Biochemist: How does this 63-residue minibinder sit on its target, a Clostridium phosphoesterase?
Starting design: VRIYFEGGSYYLVFRDSDGRRYRVRMIRLRTRVLSILAADLSSEVIREIFRYYDLLREAMERQ
Target: MIIGVLSDTHKLKGYIKNACEYVKDCDLIIHLGDNVDDIEEIKQYYNGNIINVSGNCDYTENIPSERFEIVDGKKFFITHGHNYNVKSSLINLKYKAIEIGADVVLFGHTHVAEVIEEDGILFVNPGSVSMPRNGKNSIGIIEIINGNIEANIKTL

The predicted pose of the binder on its target:
């Protein structure tokens, strides 16, 4: 299973189009918010399933701020991260992940890509498709093969 | 713990450590993707869903 992870697209259609070239063949796209409205733009280039959450710049009643998914046997905790104060530290996000028994945590909000493994839990921030901080535009690629998870940041 | 399929959804029914009863609605988006359709779940409830994954997978495969 190959998963494309996009976050913080901020309604910038040109950047979204470019990002979709890297994920068009993925089995699943996960969008981490900012903004929920960008799902319609992604659908112009991608025909598969899309899972999304709302970010701090989203005003919606229909899209939750977090999701809990079982993907190819792995337990995913999916959040934009703003409700867990991820710009200050990952401590609250880590505690939640441990409490629920997550295998993988997807978060955004910081616009800074990172992949961290801690206490058997994989934490992935894909960075920002459109508005990176101190880095390059990016997405996340997660592969699940025979129960093994590999996450890579892909520079756009 | 009880799992059943009704009206296009999977339901997991259980009691927490305080005896409170839960009925959690879930839907399969793909063969390998199970989506949880309940808002405001406590960490205990989410952990129980994750713990009972094998039972949920078996129920989905029968459909």
């Amino acid at each position: 299973m190959i998963i494309g992870v996009l976050s913080d697209t901020h309604k910038l259609k040109g950047y979204i189009k470019n990002a979709c070239e890297y994920v068009k063949d993925c089995d699943l796209i996960i969008h981490l918010g900012d903004n929920v409205d960008d799902i319609e733009e992604i659908k112009q280039y991608y025909n598969g399933n899309i899972i999304n959450v709302s970010g701090n710049c989203d005003y919606t009643e229909n899209i939750p701020s977090e999701r809990f998914e079982i993907v190819d046997g792995k337990k995913f905790f999916i959040t934009h991260g703003h409700n867990y104060n991820v710009k200050s530290s990952l401590i609250n996000l880590k505690y939640k992940a441990i409490e629920i028994g997550a295998d993988v945590v997807l978060f955004g909000h910081t616009h800074v890509a990172e992949v961290i493994e801690e206490d058997g839990i994989l934490f992935v921030n894909p960075g920002s498709v459109s508005m990176p901080r101190n880095g390059k535009n990016s997405i996340g690629i997660i592969e699940i093969i025979n129960g093994n998870i590999e996450a890579n940041i892909k520079t756009l | 713990v009880r799992i059943y399929f009704e009206g296009g959804s999977y339901y997991l029914v259980f009691r927490d450590s305080d005896g409170r009863r839960y009925r959690v609605r879930m839907i399969r988006l793909r063969t390998r993707v199970l989506s949880i359709l309940a808002a405001d779940l406590s960490s205990e409830v989410i952990r129980e869903i994750f713990r009972y994954y094998d039972l949920l997978r078996e129920a989905m495969e029968r459909q």

Structural biologist: Its fourth strand pairs with the target's backbone around I70, while its helix covers target F68, I70 and I100. All structures and binding effects here are computed, not measured. Each design is compared with the working design, the best so far.

Biochemist: How would you rate V33I?

Structural biologist: Neutral, most likely. In the fourth strand, isoleucine keeps valine's contact with target V71 and also reaches L28, with no predicted benefit. Valine stays.

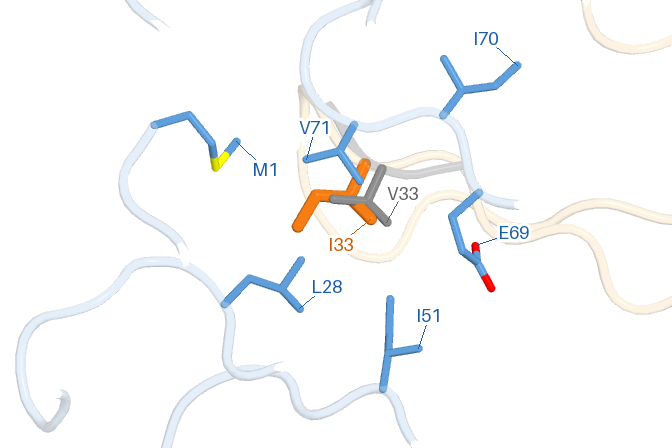
V33I near target L28 and V71, with the old side chain gray, the new one orange and target residues blue. Dashes in these pictures mark polar contacts in a single prediction; a bond that most other predictions lack is treated as absent in the text.

Biochemist: Would you expect S35K with Y53I to help engagement?

Structural biologist: No, predicted engagement seems unaffected, so neither is kept. Strand residue S35 hydrogen-bonds to target E69, and helix residue Y53 rests on target I70 and G73. The new pose is too uncertain to say what replaces those contacts.

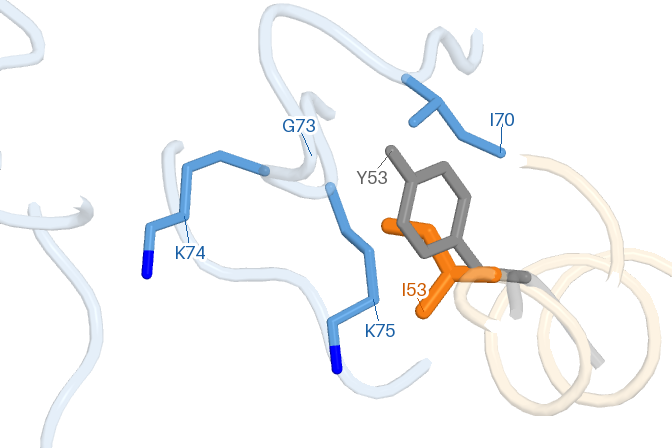
Y53I beside target I70 and G73.

Biochemist: With I46M, would binding suffer?

Structural biologist: Yes, it is predicted to, so isoleucine stays. From the helix it packs against target F68 and I100. Flexible methionine may fit that patch less snugly, though its placement is unclear.

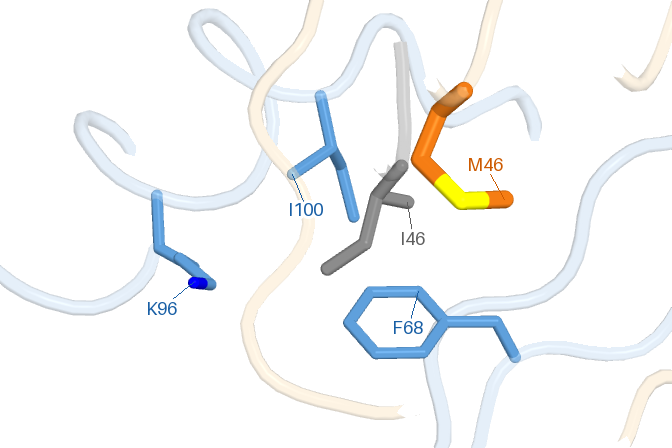
I46M near target F68 and I100.

Biochemist: Is S43N likely to make the binder stickier?

Structural biologist: Yes, stickier by prediction, and it joins the working design. This helix serine hydrogen-bonds to target K96 and E99. Asparagine keeps the K96 bond and extends the packing from E99 to K96 and I100, perhaps through its longer reach. Binder F50 also picks up target A102.

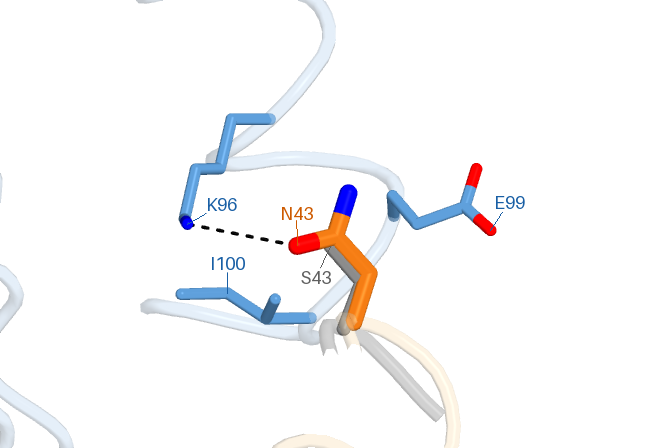
S43N among target K96, E99 and I100.

Biochemist: Would I36E with R47E raise or lower binding?

Structural biologist: Lower it sharply, the prediction says, so both are dropped. Strand residue I36 lies against target F68, while helix residue R47 touches target I100 and hydrogen-bonds to E99's backbone. No reliable pose emerges. Carboxylates may be costly beside these hydrophobic residues, but neither substitution can be singled out.

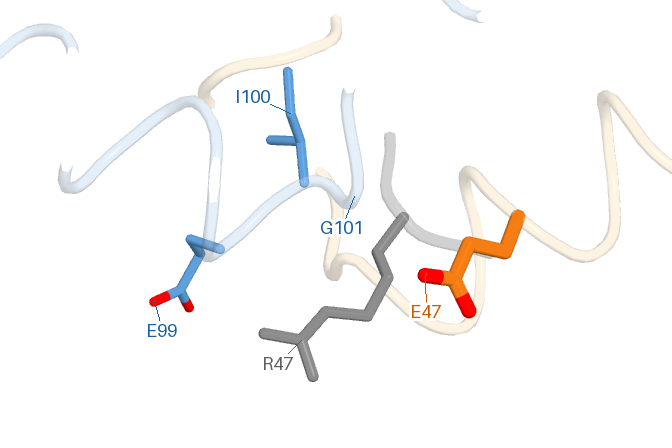
R47E laid onto the earlier design's pose, near target E99, I100 and G101.

Biochemist: Is R32D worth pursuing?

Structural biologist: Yes, it is predicted to bind better and carries forward. This loop position keeps its backbone hydrogen bond with target D72 and now touches target M1. Yet a salt bridge to D72 becomes a like-charge pairing, and binder R47 loses its bond to target E99, so the contacts don't readily explain the gain.

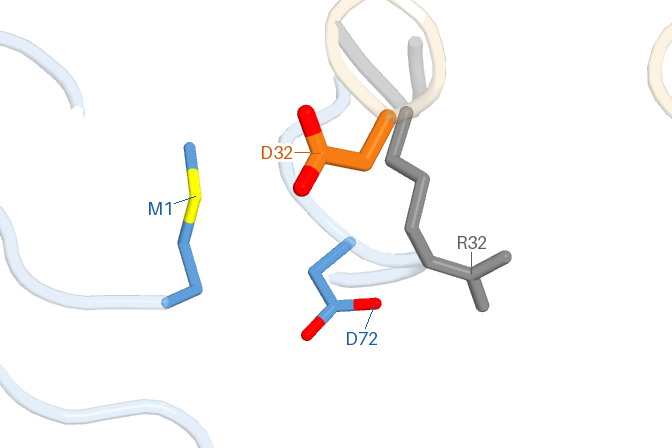
R32D beside target M1 and D72.

Biochemist: How does V33I rate on this background?

Structural biologist: Harmful, by prediction, so valine stays. Isoleucine adds target M1 and L28 to the existing V71 contact. That extra hydrophobic packing leaves the decline unexplained.

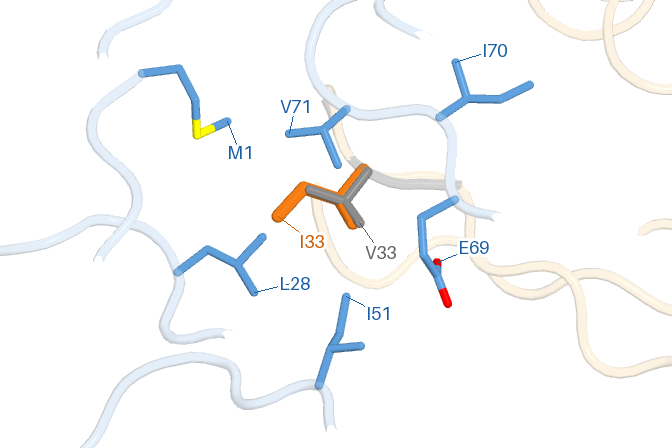
V33I near target M1, L28 and V71.

Biochemist: Would V33I together with N43D help engagement?

Structural biologist: No, the pair is expected to hinder it and is set aside. I33 trades target V71 for M1 and L28. D43 replaces asparagine's hydrogen bonds, by now to both target K96 and E99, with a salt bridge to K96, and binder R47 regains its E99 bond. A neutral amide may suit those oppositely charged neighbours better, but V33I alone also sets this design back.

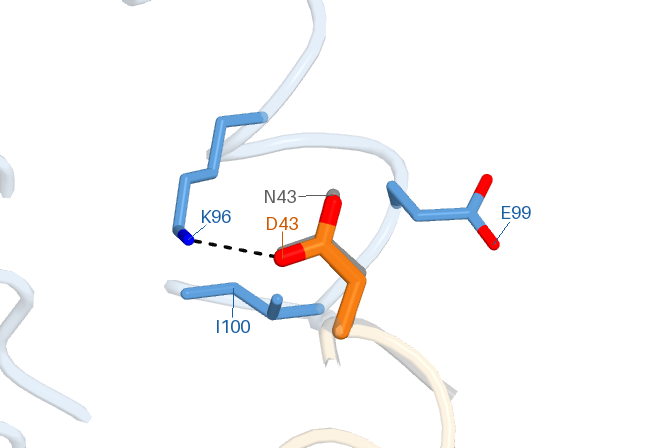
N43D among target K96, E99 and I100.

Biochemist: Would binding suffer with F50L?

Structural biologist: Yes, predicted binding suffers badly, so phenylalanine remains. Its ring reaches from the helix to target F68, I70, K75 and I100. Leucine is probably too small to span that surface, although this design cannot be placed reliably.

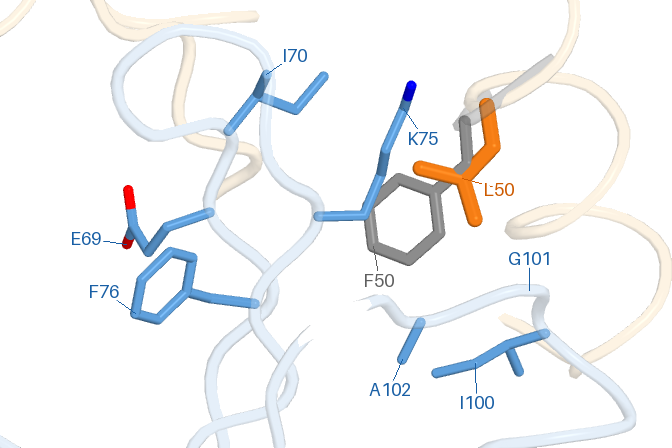
F50L laid onto the earlier design's pose, near target I70, K75 and I100.

Biochemist: Is L34Y likely to be stickier?

Structural biologist: No, modelled binding is about unchanged, and leucine stays. The strand's backbone bond to target I70 survives, though the packing against it goes. Binder V33 gains target L28, while binder D32 loses target M1. The backbone may matter more here than the side chain.

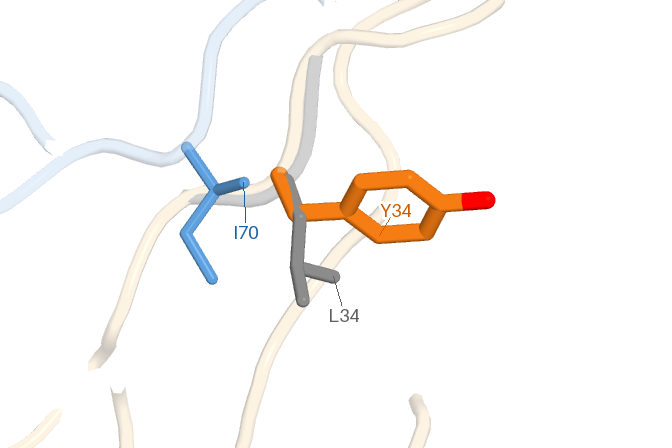
L34Y beside target I70.

Biochemist: Which way would I36T move binding?

Structural biologist: Far down, by prediction, so it is discarded. Isoleucine both packs against target F68 and pairs with its backbone. Threonine's position is uncertain, but it is similarly branched while smaller and polar, which suggests that hydrophobic bulk matters here.

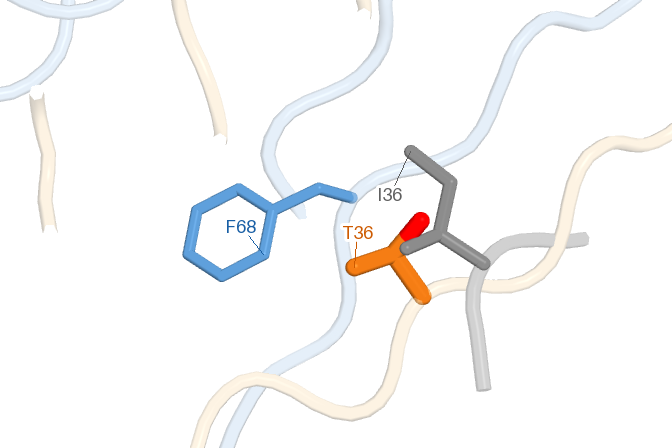
I36T beside target F68.

Biochemist: Is L29R with V33I worth pursuing?

Structural biologist: Yes, modelled binding improves, and both are kept. In the third strand, R29 preserves leucine's packing on target I51, despite approaching positively charged R67. I33 exchanges target V71 for M1 and L28. V33I alone offers no gain on earlier backgrounds, which points to arginine or the combination, but R29 is not isolated.

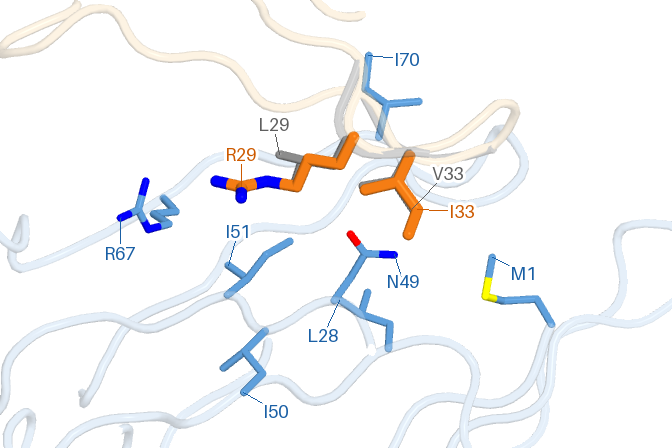
V33I and L29R near target M1, L28, I51 and R67.

Biochemist: How would you rate S35T, E48L and R51G together?

Structural biologist: Beneficial, by prediction, and all three carry forward. Threonine retains serine's hydrogen bond to target E69 and adds packing there, plausibly through its methyl group. Binder helix positions 48 and 51 make no lasting target contact before or after, though they could still contribute.

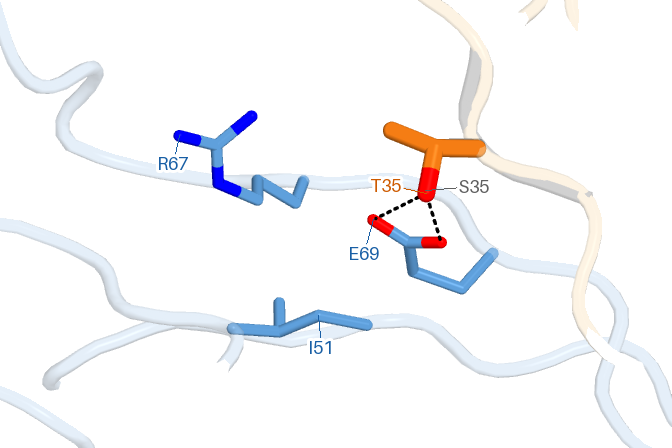
S35T near target I51, R67 and E69.

Biochemist: Would you expect Y11F, M26F and I36L to help?

Structural biologist: No, they are expected to hinder engagement, and none is kept. Binder strand positions 11 and 26 have no consistent target contact in either form. L36 still touches target F68 but loses the backbone bond, a possible cause that the other substitutions confound.

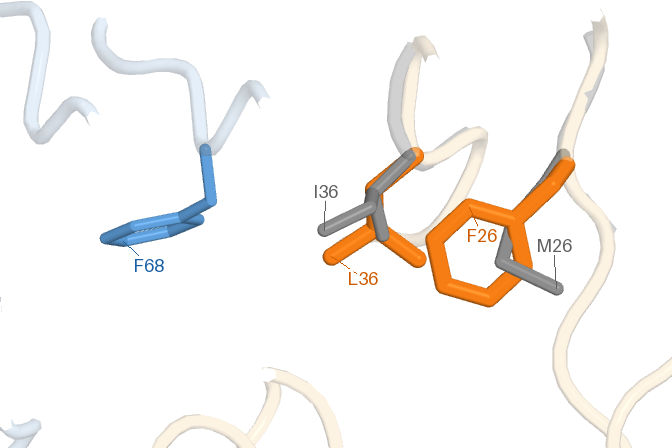
I36L and M26F, with target F68.

Biochemist: With R30S, A39E and D40G, would binding suffer?

Structural biologist: No, predicted binding actually improves, and the working design takes all three. Strand residue 30 gives up a salt bridge with target D27 and only grazes N49, while loop residues 39 and 40 remain without steady contacts. Binder I36 gains target I70, and binder A38 gains target F68. Glycine might let the loop settle closer, but the credit can't be divided.

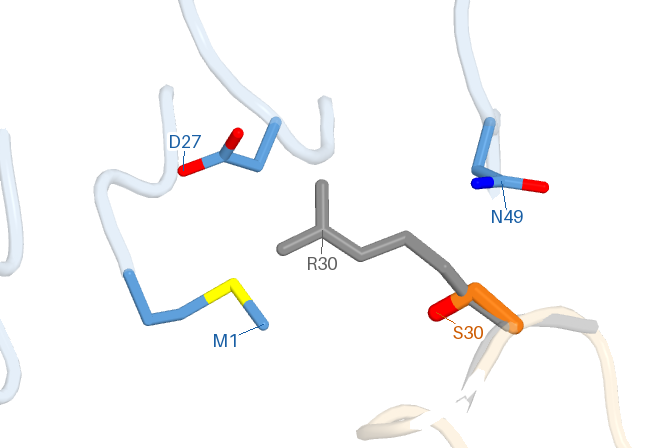
R30S near target M1, D27 and N49.

Biochemist: Would I36L alone raise or lower binding?

Structural biologist: Lower it, according to the prediction, so isoleucine stays. Leucine keeps both the backbone bond and the packing with target F68, but loses target I70. The two side chains are the same size, so shape seems to count too.

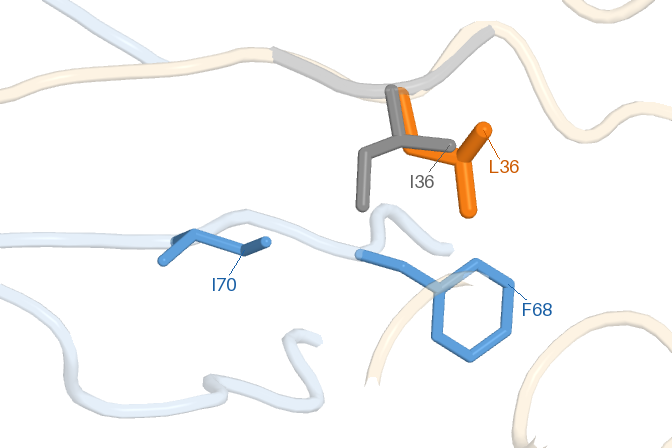
I36L beside target F68 and I70.

Biochemist: Which design comes out best overall?

Structural biologist: The one carrying L29R, R30S, R32D, V33I, S35T, A39E, D40G, S43N, E48L and R51G. It is predicted to bind far better than the start, with a confidently modelled interface.
Final design: VRIYFEGGSYYLVFRDSDGRRYRVRMIRRSTDILTILAEGLSNEVIRLIFGYYDLLREAMERQ

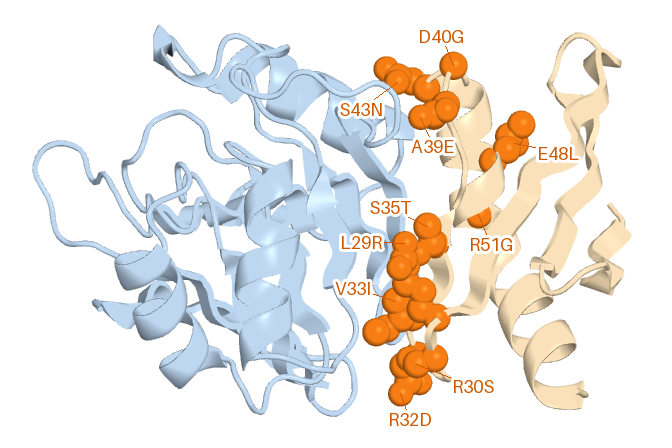
The final complex, with the target pale blue, the binder pale orange and side chains that differ from the start as orange spheres.

Biochemist: So what does this target want from a binder?

Structural biologist: The predictions favor backbone pairing from binder positions 32, 34 and 36 to target D72, I70 and F68, with hydrophobic cover over target F68, I70 and I100. That means isoleucine at binder positions 36 and 46 and phenylalanine at 50.

Around that core, they favor asparagine at 43, bridging target K96 and E99, and aspartate over arginine at 32. Binder R47 bonds to the target's backbone at I98 and E99, and binder T35 to target E69, though neither is assessed alone. Position 34 tolerates tyrosine, while isoleucine at 33 brings no gain by itself.

They argue against smaller, polar or differently branched side chains at 36, methionine at 46 and leucine at 50. Avoid choosing by salt bridges alone, too: predicted binding improves in designs that lose one and falls in a design that gains one.